Q: A phenylalanine sits among leucines on a helical face of PulS, the pullulanase secretion protein of Enterobacterales. How does this nanobody meet that site?

The target is: MRGLMLLTAVVPLMLVGCQQATTPVTPLTQASQAHQIASLIAGTRYLKNQCAYPGLPADGQIELAAYKAADRRGWQLTSGVAERSEQLYQQLLHDATPQAIQCQEFRQLLQPFITTLPKA

The starting nanobody is: EVQLVESGGGVVQPGGSLRLSCAASGFTAMDDNMSWVRQAPGKGPEWVSRINAALLVTYYADSVKGRFTISRDNSKNTLYLQMNSLRPEDTALYYCARWDDSSQDYDSSSQGTLVTVSS

Here is the predicted structure of the unmutated complex.
């Protein structure tokens, strides 16, 4: 049985030979993309729950729309976006910035995303 | 170990520009609210600008609005302060700091880089 040397050689060579011509995305760039999507989810949840912004759907629909926005941009999100969005949401709840100011800023920043959401 | 290391200070004439950098290690800077703070000779600390973790919202002190821009390069874990149209009253030690919401205070800061604006 010569499986150890053959398996090692075949696996690395096949992976290298199947690589695409596309430019690879760095781990930090992927983390930044995931953070932006997590931030979008957290900010929209804040508008719904803390700012009483009318007509926003359930959290699952907000997440789905955010993932679709990433897909339209060609972003391949790493795992953990939902966990990151919950951490950001908790930070927003404890942020020292007055709630009225945060609500005003988020209403403006999130308008392009909000228009893509189904109505509740 | 949490570290913040700043650079980019120096001497510049009025109307000039400088870009300060603050490299973070031991934590991911995009997860936290980050600030630039300055301390002029003989004065107390003065908050300059903040960039929040969520949605990258930025805030500025009135004295610097329109002249200074805070930004972040998440791929380098680095915070920036672009300072344009510099004035003699901008002369100060500039440092970056991480805000802690639970203590309502900065829990980490850099040592500071001196910016001198003089003719």
């Amino acid at each position: 049985m010569r499986g150890l040397m053959l398996l090692t050689a075949v696996v690395p060579l096949m992976l290298v030979g199947c690589q695409q011509a596309t430019t690879p995305v760095t781990p930090l760039t992927q983390a930044s993309q995931a953070h932006q999507i997590a931030s979008l989810i957290a900010g929209t949840r804040y508008l719904k729950n803390q700012c009483a912004y009318p007509g926003l759907p359930a959290d699952g629909q907000i997440e789905l729309a955010a993932y679709k926005a990433a897909d339209r941009r060609g972003w391949q999100l790493t795992s953990g976006v939902a966990e990151r969005s919950e951490q950001l949401y908790q930070q927003l709840l404890h942020d020292a910035t007055p709630q009225a100011i945060q609500c005003q800023e988020f209403r403006q920043l999130l308008q392009p995303f909000i228009t893509t959401l189904p109505k509740a | 170990e949490v570290q913040l290391v700043e650079s980019g200070g120096g001497v510049v004439q009025p109307g000039g520009s400088l870009r300060l950098s603050c490299a973070a290690s031991g934590f991911t800077a995009m997860d936290d609210n980050m600030s630039w703070v300055r301390q002029a000779p003989g004065k107390g600390p003065e908050w300059v600008s903040r960039i929040n973790a969520a949605l990258l919202v930025t805030y500025y002190a009135d004295s610097v609005k329109g002249r200074f821009t805070i930004s972040r390069d998440n791929s380098k874990n680095t915070l920036y302060l672009q300072m344009n149209s510099l004035r003699p009253e901008d002369t100060a030690l500039y440092y970056c700091a991480r805000w802690d919401d639970s203590s309502q205070d900065y829990d980490s800061s850099s040592q500071g880089t001196l910016v001198t604006v003089s003719s």

A: Every structure and binding outcome here is computed, not measured. Numbering is sequential along each chain, with no antibody scheme. The phenylalanine is target F106, and binder L55 and V57 lie against it. Nearby, the binder makes polar contacts with target R84, Q91 and D95. Each step changes the incumbent, the best binder so far.

Q: Binder L55 rests against target S39, F106 and L110, and its backbone hydrogen-bonds to S39. What does L55->V do?

A: It is predicted to diminish binding, so the start remains the incumbent. No reliable pose emerges. Valine is shorter and branches nearer the backbone, so it may fail to reach the surface that leucine covers.

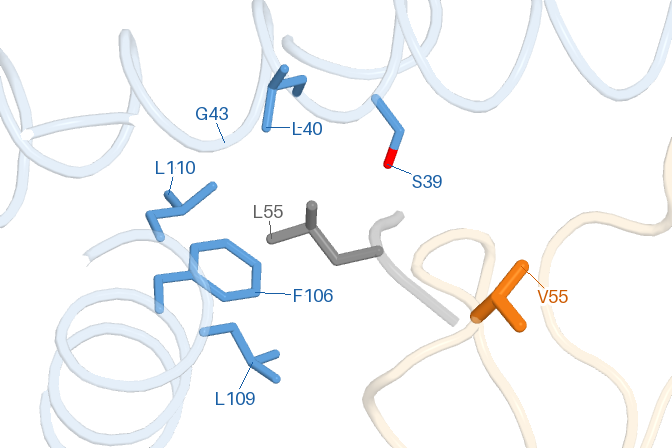
L55->V overlaid on the earlier pose, with the old side chain gray, the new one orange and target residues, including S39, F106 and L110, blue. Only one of the repeated predictions is pictured each time, with dashes for its possible hydrogen bonds; the description keeps to bonds found in a majority of the models.

Q: Binder N52 hydrogen-bonds to target D95. What about N52->I?

A: This is a far better predicted binder and becomes the incumbent. Isoleucine only grazes target L92, D95, Q102 and F106, but binder Y59 gains packing against target I101 and a hydrogen bond to Q102, while binder D31 settles against target R84. A nonpolar residue probably suits these partly greasy surroundings and helps its neighbours seat.

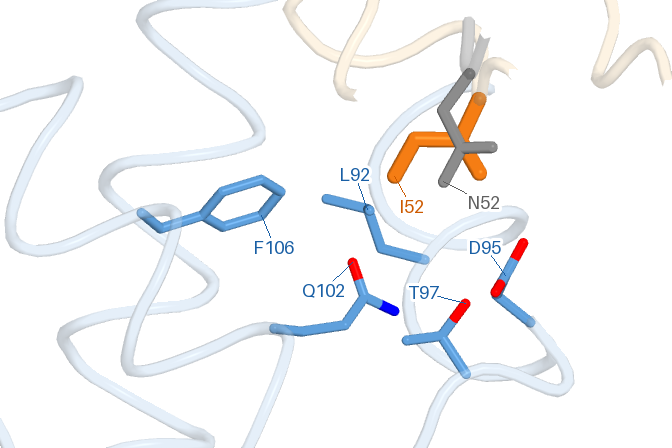
N52->I beside target L92, D95, Q102 and F106.

Q: The backbone of binder A53 hydrogen-bonds to target H35. How does A53->F fare?

A: It is predicted to be severely damaging, and alanine stays. The variant cannot be placed with confidence. A backbone that comes this close to the target may leave no room for a ring.

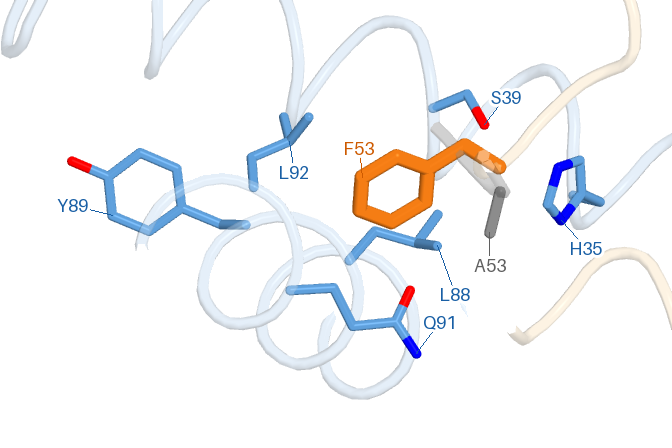
A53->F overlaid on the earlier pose, near target H35, L88 and L92.

Q: Binder D32 only brushes target Q91. What follows from D32->Y?

A: The change is predicted to boost binding and is carried forward. Tyrosine also just brushes Q91, but contacts shift around target H94. Binder W99 gains a hydrogen bond to its backbone, binder Q104 trades such a bond for packing, and binder D101 loses its contact there. Binder D31 also stops packing against target R84. The benefit may therefore be indirect, through the arrangement of the loops.

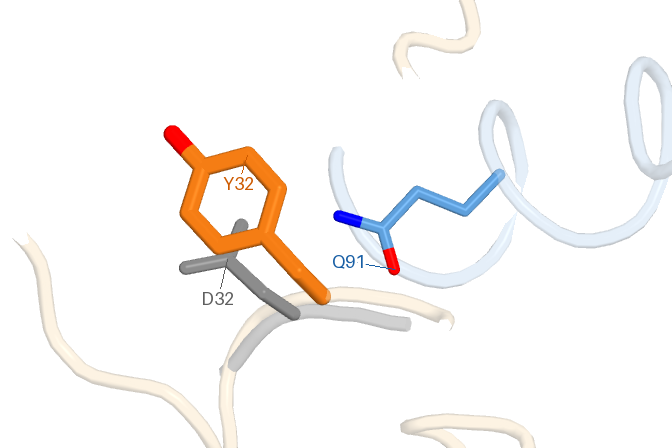
D32->Y beside target Q91.

Q: Binder M30 lies against target A31 and H35. And M30->I?

A: It is predicted to be tolerated, with no clear difference, so the incumbent keeps methionine. Isoleucine retains H35 and loses A31, which suggests that the A31 contact matters little.

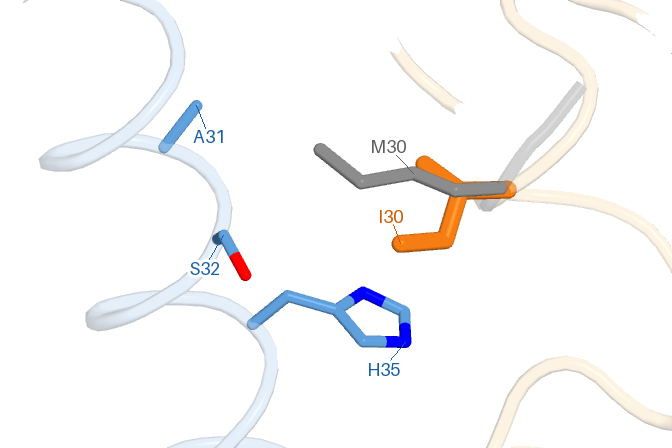
M30->I with target A31, S32 and H35.

Q: Binder V57 sits against target E105, F106 and L109. What happens with V57->I?

A: That gives a poorer predicted binder, and valine stays. Isoleucine touches the same residues, but binder L55 gains target L109 and loses F106. The added bulk may disturb how these neighbours share the patch.

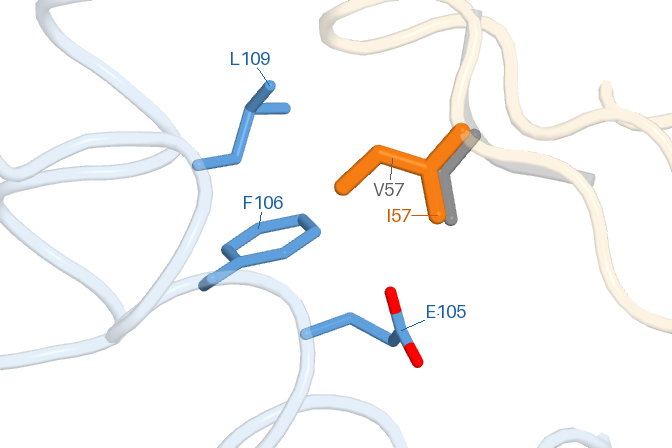
V57->I beside target E105, F106 and L109.

Q: Binder L55 now touches target S39, L40, F106 and L110. What about L55->H?

A: Binding is predicted to diminish sharply, so leucine remains. There is no trustworthy pose, but a polar ring plausibly suits this greasy surface badly. Together with valine, it suggests that both reach and nonpolar character count.

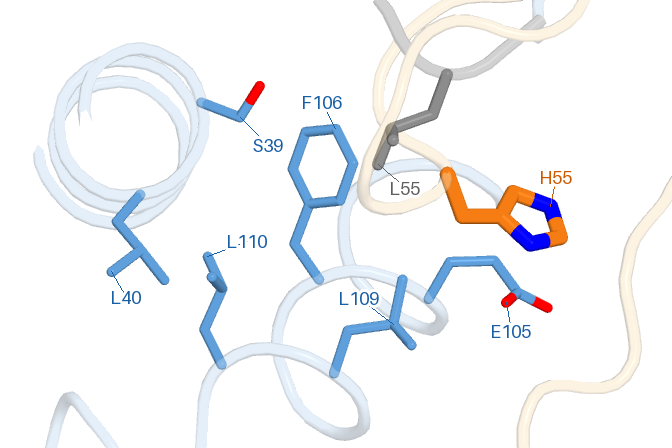
L55->H among target S39, L40, F106 and L110.

Q: Binder D31 forms a salt bridge with target R84 and a backbone hydrogen bond to Q91. What does D31->R do?

A: It makes a far poorer predicted binder and is dropped. No dependable pose results. The likely cause is that reversing the charge turns attraction to R84 into repulsion.

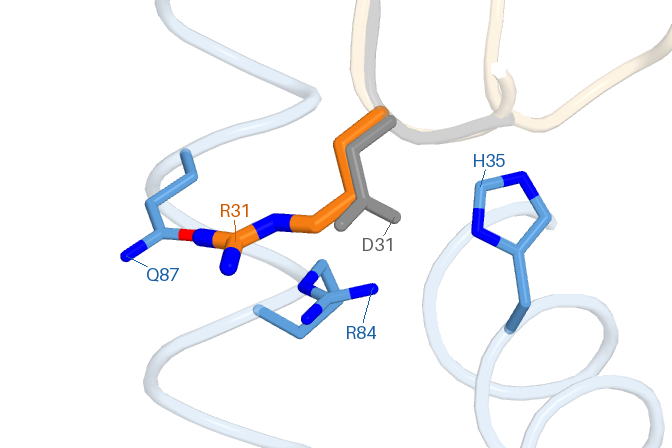
D31->R overlaid on the earlier pose, near target H35, R84 and Q87.

Q: Binder N33 hydrogen-bonds to target D95. How does N33->D turn out?

A: This step is predicted to be very damaging, and asparagine stays. The pose is uncertain. Aspartate has nearly the same shape, but it lacks the amide's hydrogen-bond donor and would probably put a negative charge next to that of D95.

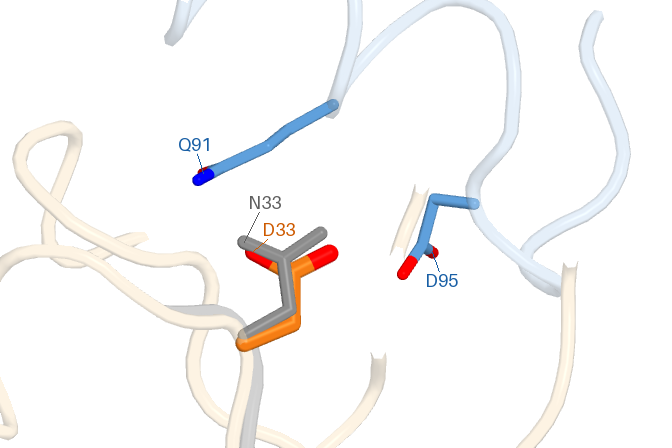
N33->D overlaid on the earlier pose, beside target Q91 and D95.

Q: Binder R50 hydrogen-bonds to target T97. What comes of R50->F?

A: It is predicted to diminish binding greatly, so the incumbent stands. The variant has no convincing placement. Phenylalanine cannot make that hydrogen bond, and it removes a positive charge that probably complements nearby target D95.

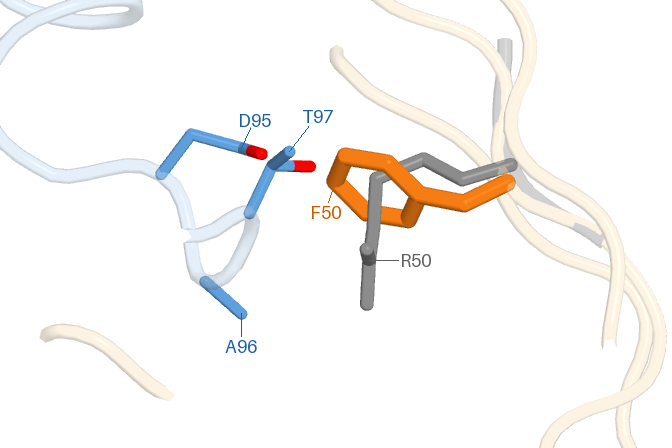
R50->F overlaid on the earlier pose, with target D95, A96 and T97.

Q: Binder A54 touches target L92 and F106. And A54->L?

A: The result is a much poorer predicted binder, which is set aside. No reliable pose is available. Leucine matches the nonpolar surroundings, so its size is the likelier problem.

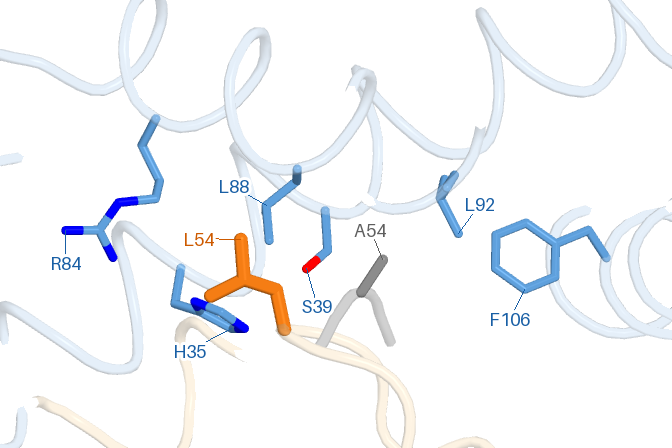
A54->L overlaid on the earlier pose, among target S39, L88, L92 and F106.

Q: Binder Q104 leans on target H94. What does Q104->H do?

A: It is predicted to diminish binding, and glutamine stays. Histidine still lies against H94, and binder D101 regains contact with that residue. These contacts do not explain the loss.

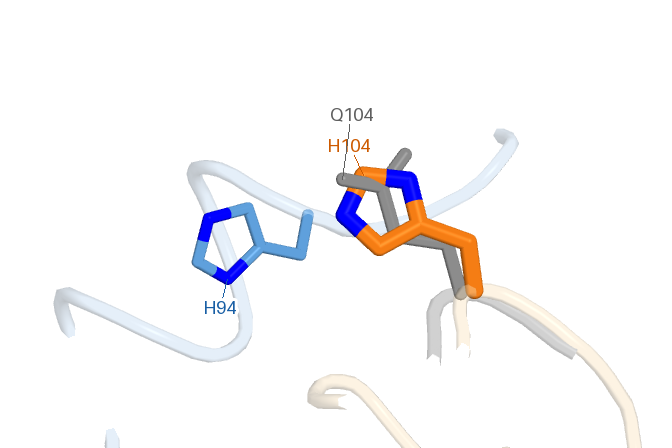
Q104->H beside target H94.

Q: With binder V57 against target E105, F106 and L109, how does V57->M fare?

A: Methionine is predicted to be strongly damaging and is not kept. It touches the same residues, while binder L55 adds target L109. The contacts hardly account for so large a drop, though both replacements are bigger than valine, which suggests limited space.

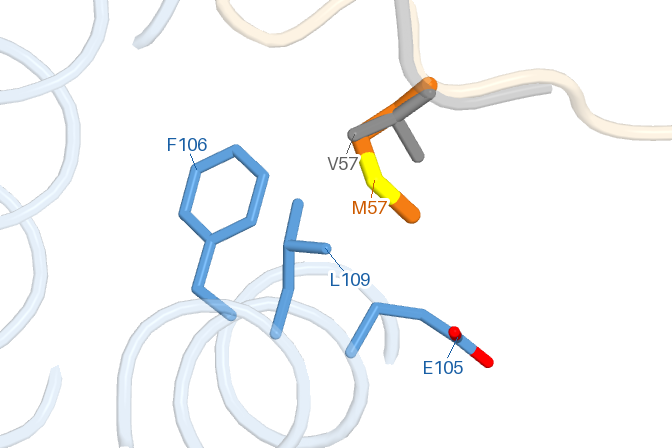
V57->M with target E105, F106 and L109.

Q: What about Q104->R, where the binder's glutamine rests on target H94?

A: It is predicted to be tolerated, leaving binding about level and the incumbent in place. Arginine keeps the packing and adds a hydrogen bond to H94, without evident benefit. A long, flexible polar side chain may fit here more easily than histidine's ring.

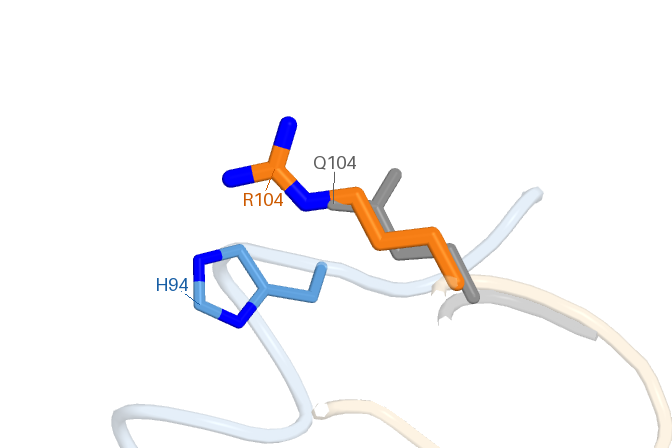
Q104->R next to target H94.

Q: Binder A54 still meets target L92 and F106. What happens with A54->F?

A: This is a far poorer predicted binder, so alanine remains. Its placement is unreliable. A rigid ring probably needs more room than the methyl group it replaces can leave.

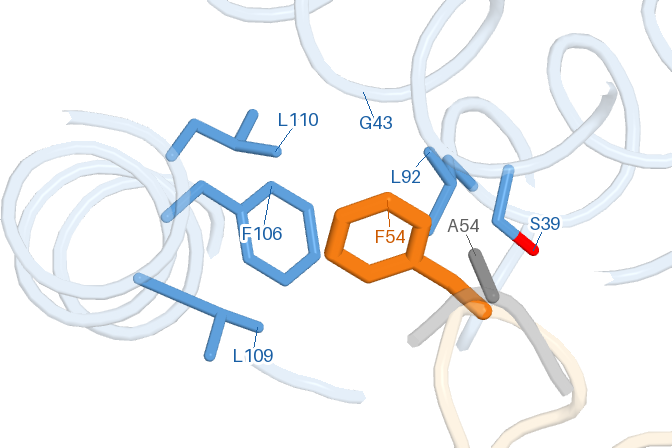
A54->F near target S39, L92, F106 and L110.

Q: And A54->W, at that same contact with target L92 and F106?

A: It too is predicted to be severely damaging and is discarded. Again no credible pose emerges. With aliphatic and aromatic replacements faring alike, crowding is the simplest inference.

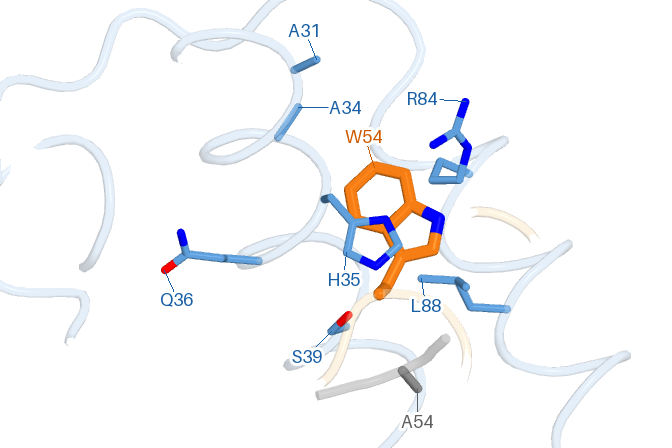
A54->W overlaid on the earlier pose, near target H35, S39 and L88.

Q: Binder A29 has no consistent target contact, and binder D101 touches target Q91. What does A29->F + D101->S do?

A: The pair is predicted to be advantageous, and both changes enter the incumbent. F29 likewise lacks a consistent contact, while S101 lies against target Q90 and H94. Binder N33 now packs against target Q91 and hydrogen-bonds with it through the backbone of each residue. Binder M30 loses target A31, and binder D31 loses its backbone bond to Q91. The loops may be settling more favorably, but neither change can be credited alone.

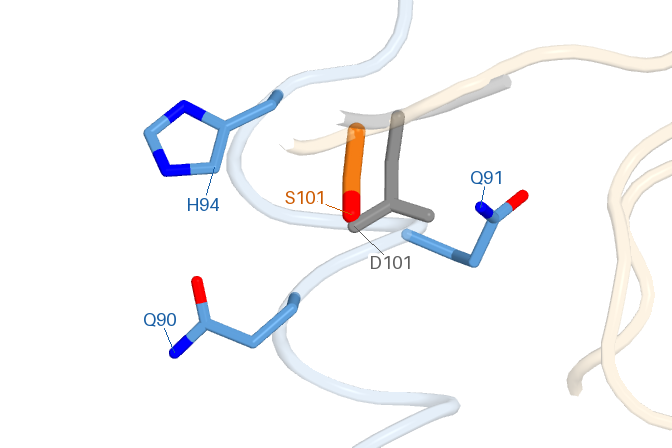
D101->S with target Q90, Q91 and H94.

Q: Binder N33 now engages target Q91 and D95, and binder S101 touches target Q90 and H94. What about N33->D + S101->T?

A: Together they are predicted to diminish binding heavily, and neither is kept. The pose cannot be trusted. N33->D alone has a similar outcome, so repulsion from D95 could suffice, and the effect of threonine is unknown.

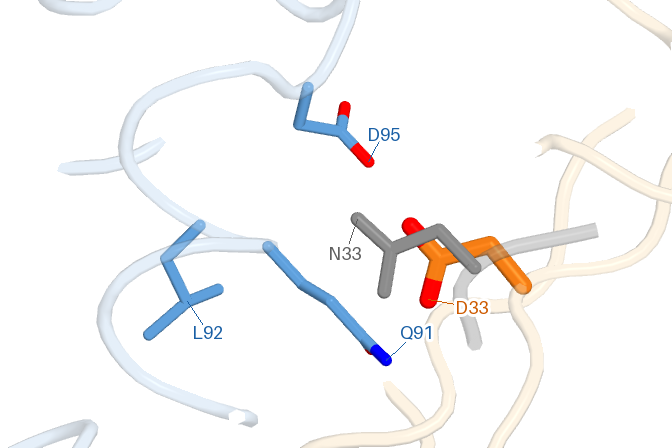
N33->D beside target Q91, L92 and D95.

Q: Which design ranks highest overall?

A: The one carrying A29->F + D32->Y + N52->I + D101->S. It is a far better predicted binder than the start, and its interface is modelled with confidence.

Its sequence is: EVQLVESGGGVVQPGGSLRLSCAASGFTFMDYNMSWVRQAPGKGPEWVSRIIAALLVTYYADSVKGRFTISRDNSKNTLYLQMNSLRPEDTALYYCARWDSSSQDYDSSSQGTLVTVSS

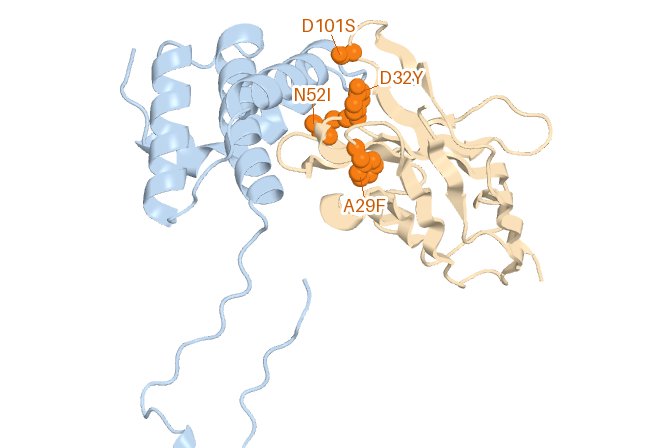
The whole final complex, with the target pale blue, the binder pale orange and side chains that differ from the start as orange spheres.

Q: What does this target want from a binder?

A: The predictions favor closely fitted nonpolar side chains over target L92, F106, L109 and L110. On the binder, that means isoleucine at 52, small alanine at 54, leucine at 55 and compact valine at 57. Binder A53 offers its backbone to target H35, and binder Y59 covers target T97, I101, Q102 and E105.

Around that patch they favor complementary polar groups: acidic binder D31 for target R84, the neutral amide of binder N33 for target Q91 and D95, and basic binder R50 for target D95 and T97. Binder W99, S101 and Q104 gather around target H94. Tyrosine at binder 32 is favored despite little direct contact, and F29 with S101 is favored as a pair. There is some latitude for isoleucine at binder 30 and arginine at 104, though not for histidine there.

On the binder, the predictions argue against extra bulk at 53, 54 or 57, a shorter or polar residue at 55, a nonpolar ring at 50, and any like charge facing target R84 or D95.